# Mutations in a minibinder against FliK

The target is the flagellar hook-length control protein FliK from Actinomycetes, possibly a single domain of it.

Target sequence: MRRLVIITATAAVTASSGLLPAQADVTRTPAPARTGTAGPCPTASGVTVVVDYQELGGATEVRCAPGAQPSGLAALENAGFTVTGTQRWGKAFVCRINGKPTAATEPCIDTPPASAYWSYWHAPNGGSWTYSSLGAGSYVPPQGSWEGWSFSKNKTPTTNPPPRVTPVRP

Starting binder: MVIKFNLPEMKKKVLKAAIKEVKKQGKKQGLKFESIEEEEYSADIYFSKGDKEYLALLRIDEDGEVQLQLFVKKR

A model of the two together, with the target as the first chain:
């Protein structure tokens, strides 16, 4: 029988203590300019971001957010992805990436259901995907690492498939 | 044909135990429980402390493992 792992409640309190910038993304930050580049980061300088649409359709995208990134959310936007949060949580909860899912199926008012939401992952280069213990606004990815977004839809029991990209720089 | 064992009752028990433990650890850390939205294999557990709100996003995966992701915002 597998043990319950509840260590992350302590991590949430630690994250709220100011290790990361607040997620008030309604500041003067504009809609993301495409400062990133297509494909994985060519070196350990920057953060590679993977968006795997899964059953939403469309090709899995891999992009580079150059240089140090203050959060996983910053890496996602600076890699060139358009992010929509929820009305209740803002971009602290990533609800939509590049317009998917559409507002017809997910209005982004409150927390999306477990049956249809963007799961958030990270990996060291050459390592394995790990489901993140922190929301993207609270996690600071190391340079050279990989950030992963994988859409979880219609799983029974609910399952979060990791991104279908091996996190290894060419 | 793929043969797979499905343990839905065990997964439900794991979820309920995880919820109880998250609430217990939240209380020990001074978080005030606010609400919970529970589904068959998941729970969204909301807390507050001071000027902050917290969300514990709890999911039971296909292998029966607990996945927990924590969010914070200023309220």
């Amino acid at each position: 029988m597998r043990r319950l792992v509840i260590i992350t409640a302590t991590a949430a309190v630690t994250a709220s203590s100011g290790l990361l910038p607040a997620q008030a993304d309604v500041t003067r930050t504009p809609a993301p300019a495409r400062t990133g580049t297509a494909g994985p980061c060519p070196t350990a300088s920057g953060v590679t971001v993977v968006v795997d649409y899964q059953e939403l359709g469309g090709a899995t995208e891999v992009r580079c957010a150059p240089g140090a990134q203050p959060s996983g959310l910053a890496a996602l936007e600076n890699a060139g992805f358009t992010v929509t949060g929820t009305q209740r949580w803002g971009k602290a909860f990533v609800c939509r990436i590049n317009g998917k899912p559409t507002a017809a199926t997910e209005p982004c008012i409150d927390t999306p259901p477990a049956s249809a939401y963007w799961s958030y992952w990270h990996a060291p280069n050459g390592g394995s995907w790990t489901y993140s213990s922190l929301g993207a606004g609270s996690y600071v990815p190391p340079q050279g690492s990989w950030e992963g977004w994988s859409f979880s839809k219609n799983k029974t029991p609910t399952t979060n498939p990791p991104p279908r990209v091996t996190p290894v720089r060419p | 044909m793929v043969i797979k064992f499905n343990l839905p009752e065990m997964k439900k028990k794991v979820l309920k135990a995880a919820i109880k433990e998250v609430k217990k650890q939240g209380k020990k850390q001074g978080l005030k429980f606010e609400s919970i939205e529970e589904e068959e294999y998941s729970a969204d557990i909301y807390f507050s402390k001071g000027d902050k709100e917290y969300l514990a996003l709890l999911r039971i995966d296909e292998d029966g493992e607990v996945q927990l992701q924590l969010f914070v915002k200023k309220r």

All structures and binding outcomes here are computed predictions, untested by experiment.

## Gln69 to lysine

Up, down or flat: predicted binding with lysine in place of the binder's Gln69?

Sharply down. This strand glutamine hydrogen-bonds to the backbone of target Ser132 and lies against Ser133, Leu134 and Gly135. With lysine, no reliable complex emerges, perhaps because a charge is poorly tolerated so close to the target's backbone.

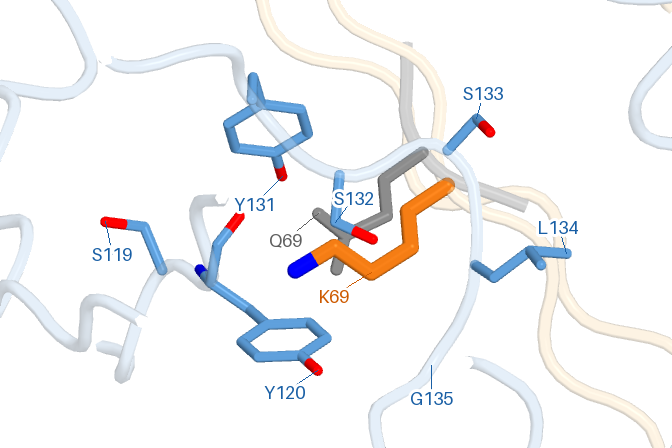
Lysine (orange) in place of Gln69 (gray), with target residues including Ser132 to Gly135 in blue. These views use one predicted model apiece and draw its polar contacts as dashes; the description keeps to bonds found in a majority of the models.

## Gln25 and Glu39 to phenylalanine

With phenylalanine in place of both Gln25 and Glu39, is binding tightened or loosened?

Loosened, by the look of the prediction. Helix position 25 trades target Ile6 for Val13 and Leu20, while strand position 39 loses its faint contact with target Pro113 and Ala114. The binder shifts, and its new hydrophobic contacts apparently do not compensate.

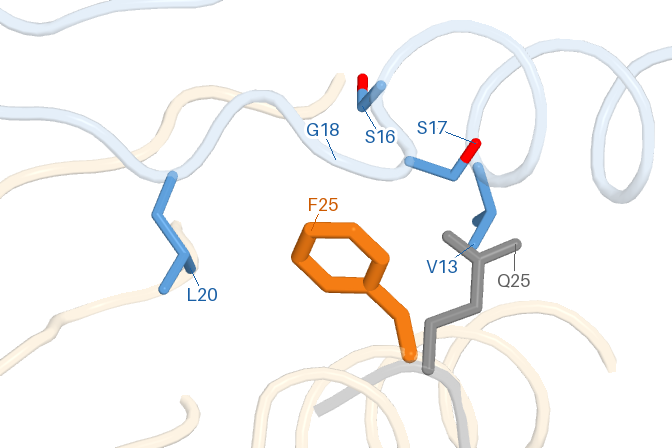
Phenylalanine in place of Gln25 near target Val13 and Leu20, with the old binder superimposed.

## Leu57 to valine, Glu62 to glutamine

Is binding impaired by valine in place of Leu57 and glutamine in place of Glu62?

Yes, severely in the prediction, which yields no trustworthy complex. Strand residue Leu57 originally rests on target Phe93, while loop residue Glu62 only grazes target Thr158 and Thr159. Valine may be too short, though either mutation could be responsible.

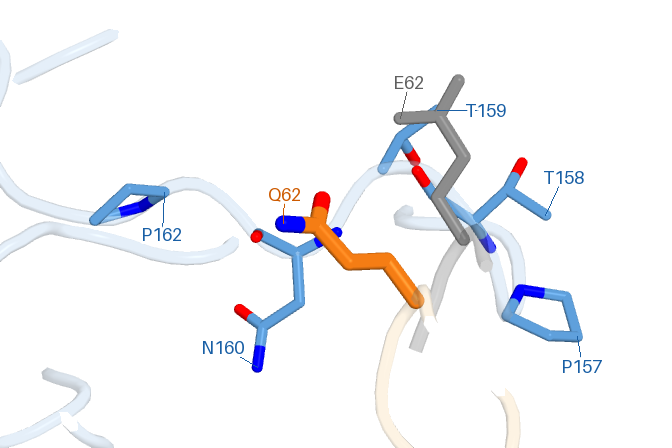
Glutamine in place of Glu62, near target Thr158 and Thr159.

## Glu65 to tryptophan, Gln67 to phenylalanine

Would ordering tryptophan in place of Glu65 and phenylalanine in place of Gln67 give me a better binder?

No, a much worse one is predicted. Phe67 keeps this strand's contact with target Tyr131 but loses the hydrogen bond to Asn160. Position 65, previously free, merely brushes target Arg3. The added bulk may be why the binder moves.

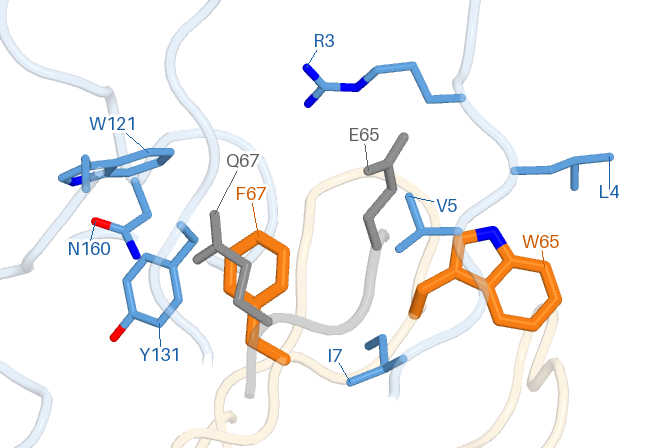
Tryptophan and phenylalanine in place of Glu65 and Gln67, with target Arg3, Tyr131 and Asn160.

## Glu21 to alanine

Is binding up, down or flat with alanine in place of Glu21?

Flat, as computed. This helix position moves from target Ile6 to Val13 as the binder resettles, suggesting that the glutamate is dispensable. The starting design remains the parent sequence.

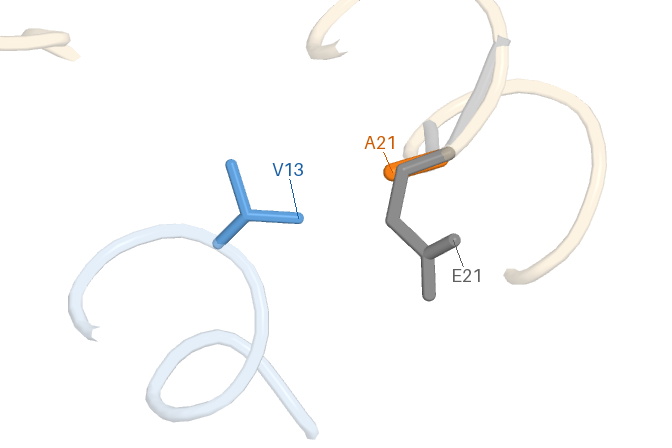
Alanine in place of Glu21 beside target Val13, with the old binder superimposed.

## Asp63 to tyrosine, Gln69 to histidine

Do tyrosine in place of Asp63 and histidine in place of Gln69 tighten or loosen binding?

They are predicted to loosen it greatly, leaving no dependable complex. Loop residue Asp63 has no lasting contact to lose, so suspicion falls on removing Gln69 from target Ser132 to Gly135, as in the lysine step.

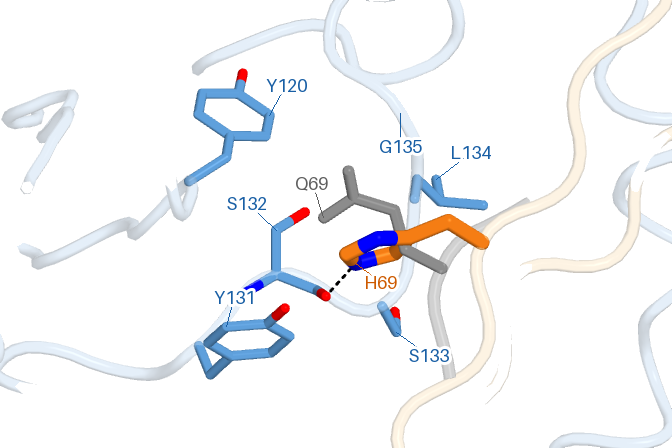
Histidine in place of Gln69, alongside target Tyr131 to Gly135.

## Met1 to glutamine, Gln67 to leucine

Is binding impaired by glutamine in place of Met1 and leucine in place of Gln67?

Not at all; predicted binding is enhanced, and both mutations enter the parent sequence. Position 1 has no stable contact either way. Leu67 gives up the hydrogen bond to target Asn160 but stays on Tyr131, whose ring may prefer a nonpolar neighbor.

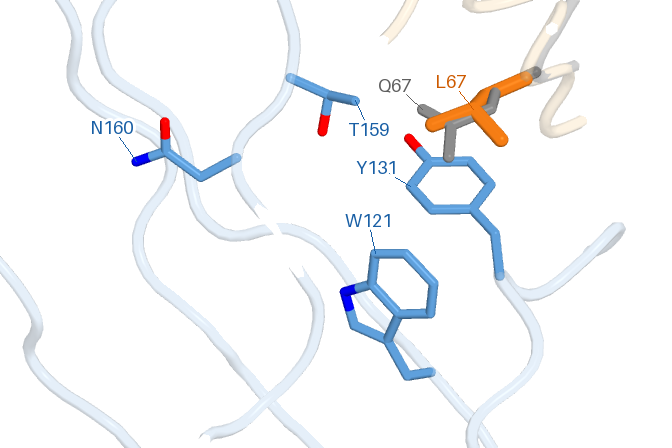
Leucine in place of Gln67, near target Tyr131 and Asn160.

## Asp44 to asparagine

Would asparagine in place of Asp44 give me a better binder than I have now?

No, a worse one is expected. This strand aspartate skims target Thr111 and Pro112; asparagine skims only Thr111. The binder shifts and its Leu57 leaves target Tyr117, so the cost may be indirect.

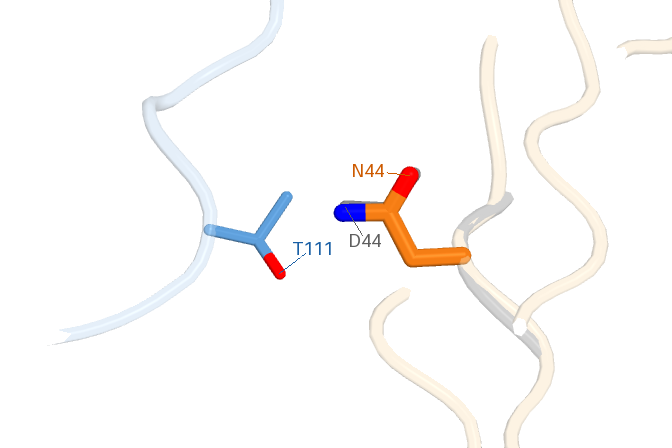
Asparagine in place of Asp44 near target Thr111, with the old binder superimposed.

## Leu67 to glutamate

Up, down or flat: binding with glutamate in place of Leu67?

Far down, as modelled. Glutamate keeps target Tyr131 and restores the hydrogen bond to Asn160, yet the binder's Leu57 and Arg59 both lose target Tyr117. Partly burying a charge probably costs more than that bond repays.

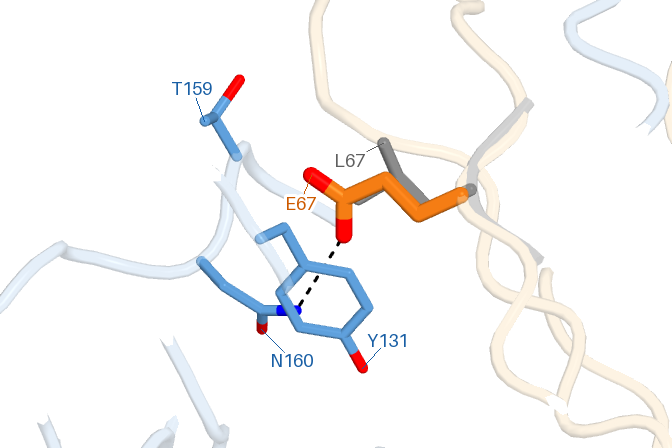
Glutamate in place of Leu67 near target Tyr131 and Asn160, with the old binder superimposed.

## Lys4 to glutamine, Glu62 to serine

With glutamine in place of Lys4 and serine in place of Glu62, is binding tightened or loosened?

Tightened, going by the prediction, and both loop mutations are kept. Gln4 reaches target Ile6, where lysine has no regular partner. Ser62, like glutamate, grazes target Thr158 and Thr159. As the binder repositions, its Ile60 backbone gains a hydrogen bond to target Asn160.

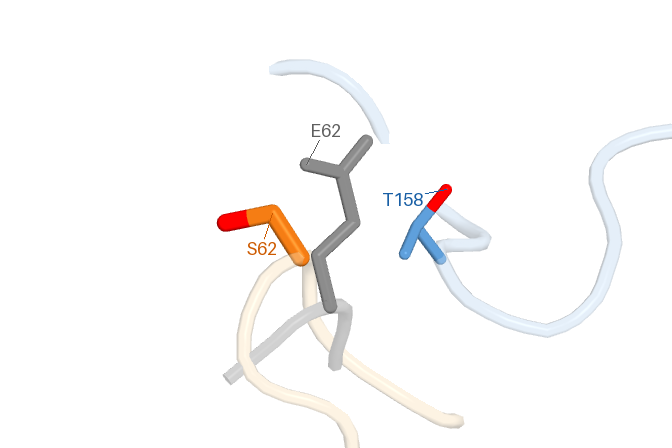
Serine in place of Glu62 near target Thr158, with the old binder superimposed.

## Gln1 to isoleucine, Asp44 to histidine

Is binding impaired by isoleucine in place of Gln1 and histidine in place of Asp44?

Yes, predicted binding suffers badly. Position 1 stays unengaged, while histidine presses on target Thr111 and Pro113, where aspartate only brushes Thr111. Binder Arg59 leaves target Ala114 for new contacts, and binder Ile60 loses its hydrogen bond. The larger ring may push the binder into a poorer position.

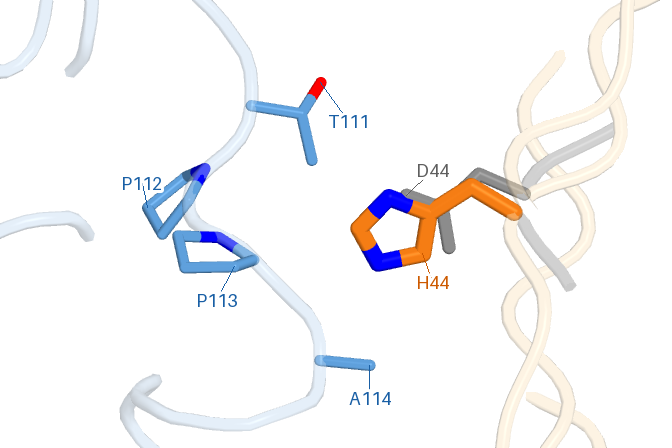
Histidine in place of Asp44, beside target Thr111 to Ala114.

## Gln4 to serine

Would ordering serine in place of Gln4 get me a better binder?

No, a far worse one is predicted. The contact with target Ile6 disappears, along with the bond from binder Ile60 to target Asn160. Serine presumably lacks glutamine's reach.

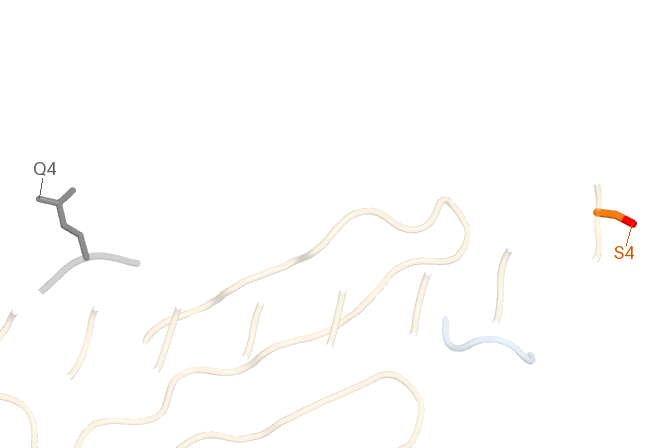
Serine in place of Gln4, with the old binder superimposed and no target residue close enough to draw.

## Phe71 to valine

Does binding go up, go down or stay flat with valine in place of Phe71?

Up, as computed, and valine joins the parent sequence. This strand position keeps target Trp89 and exchanges Phe93 and Gly135 for Ala92. Valine suits strands and may let the binder settle more comfortably; the contacts alone do not explain the gain.

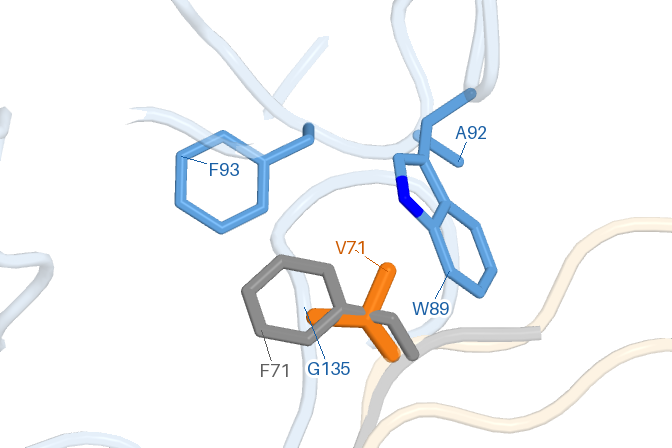
Valine in place of Phe71, among target Trp89, Ala92, Phe93 and Gly135.

## Leu7 and Asp61 to glutamine

With glutamine in place of both Leu7 and Asp61, is binding tightened or loosened?

Seemingly neither, in the prediction, so neither is kept. Loop position 7 remains unengaged. Strand position 61 goes from skimming target Pro157 to Thr159 to hydrogen-bonding with Asn160, which may merely replace bonds to water.

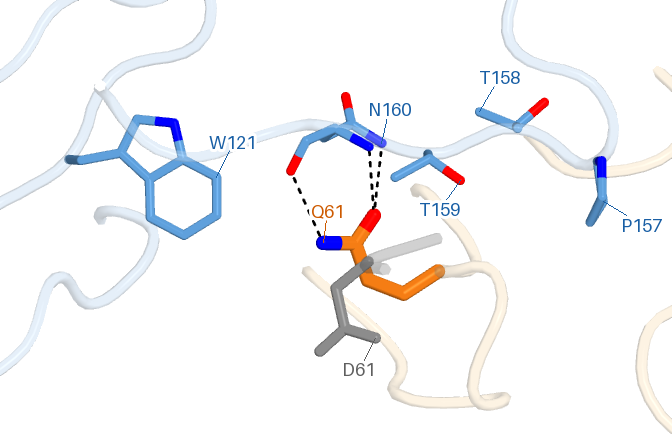
Glutamine in place of Asp61, near target Pro157 to Asn160.

## Tyr41 to phenylalanine

Is binding impaired by phenylalanine in place of Tyr41?

No, modelled binding is preserved. Without its hydroxyl, this loop residue loses contact with target Pro157, which apparently contributes little. The parent sequence keeps tyrosine.

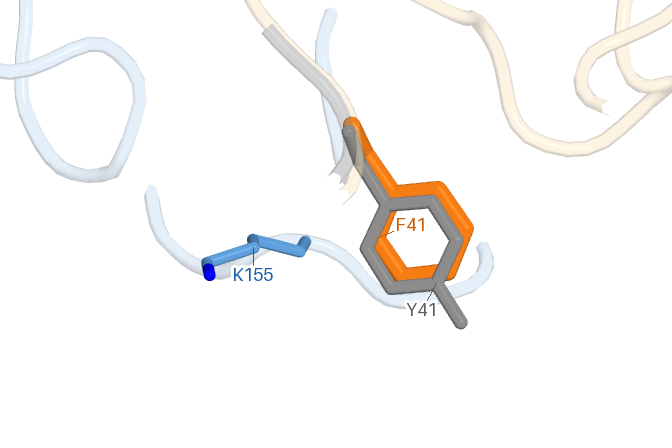
Phenylalanine in place of Tyr41 near target Lys155, with the old binder superimposed.

## Leu68 to threonine

Would threonine in place of Leu68 give me a better binder?

No, an equivalent one is expected, and leucine stays. Both strand residues only brush target Tyr131 to Ser133, so this step changes little at the interface.

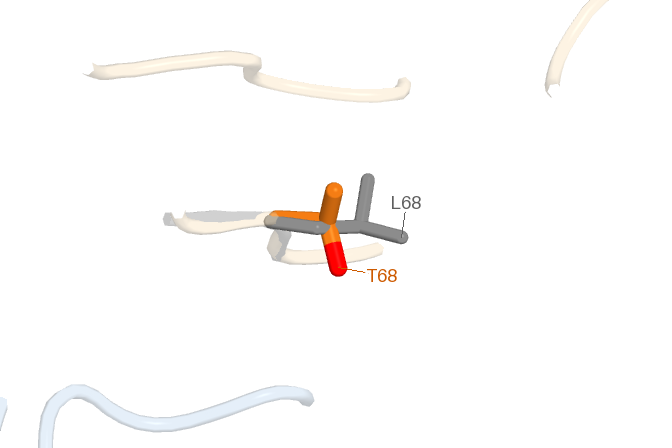
Threonine in place of Leu68, with no target residue close enough to draw.

## Leu70 to glycine

Up, down or flat: binding with glycine in place of Leu70?

Down, by prediction. The backbone hydrogen bonds with target Ser133 and Gly135 survive, but binder Val71 loses target Trp89. Despite new contacts elsewhere, glycine probably leaves this strand too flexible.

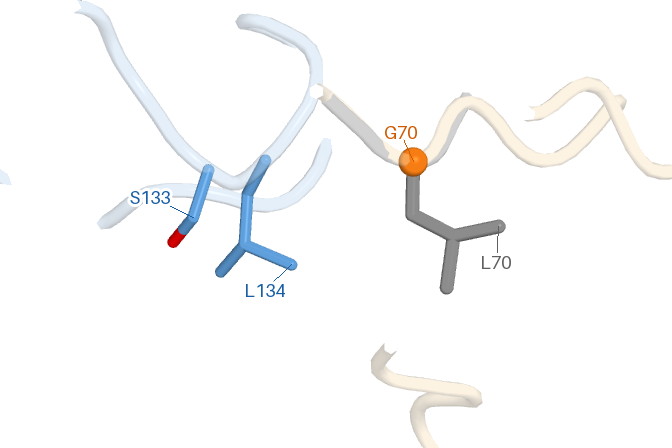
Glycine in place of Leu70, beside target Ser133 and Leu134.

## What does FliK want from a binder?

The best design carries Gln1, Gln4, Ser62, Leu67 and Val71, and is predicted to bind far better than the start.

Final sequence: QVIQFNLPEMKKKVLKAAIKEVKKQGKKQGLKFESIEEEEYSADIYFSKGDKEYLALLRIDSDGEVLLQLVVKKR

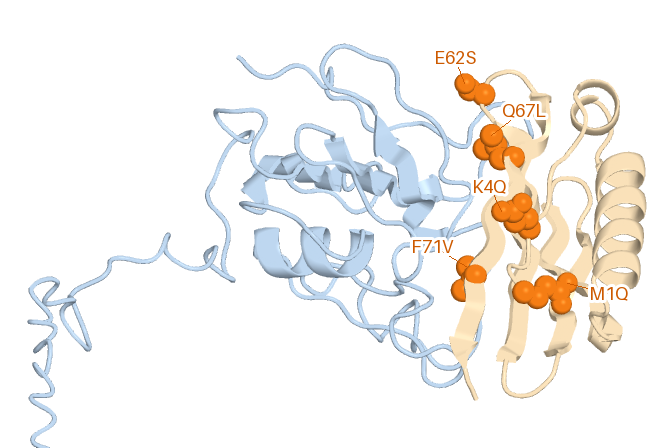
The final complex, with the target pale blue, the binder pale orange and mutated side chains as orange spheres.

The predictions favor a binder strand paired with target Ser133 and Gly135 through the backbone of Leu70. Along it, they prefer glutamine at 69, a moderately sized nonpolar residue at 67 against target Tyr131, and compact valine at 71 against target Trp89 and Ala92.

Binder Tyr46, Leu55, Leu57 and Lys73 cover the target's Arg88, Trp89 and Phe93 patch, where binder Glu53 adds a salt bridge, although none is tested alone. Binder Arg59 lies on target Ala114 and Tyr117. The predictions also favor glutamine at 4, aspartate at 44, and keeping the Ile60 backbone bonded to target Asn160.

They disfavor lysine at 69, glutamate at 67, serine at 4 and glycine at 70. Added bulk or extra hydrogen bonds do not by themselves improve predicted binding.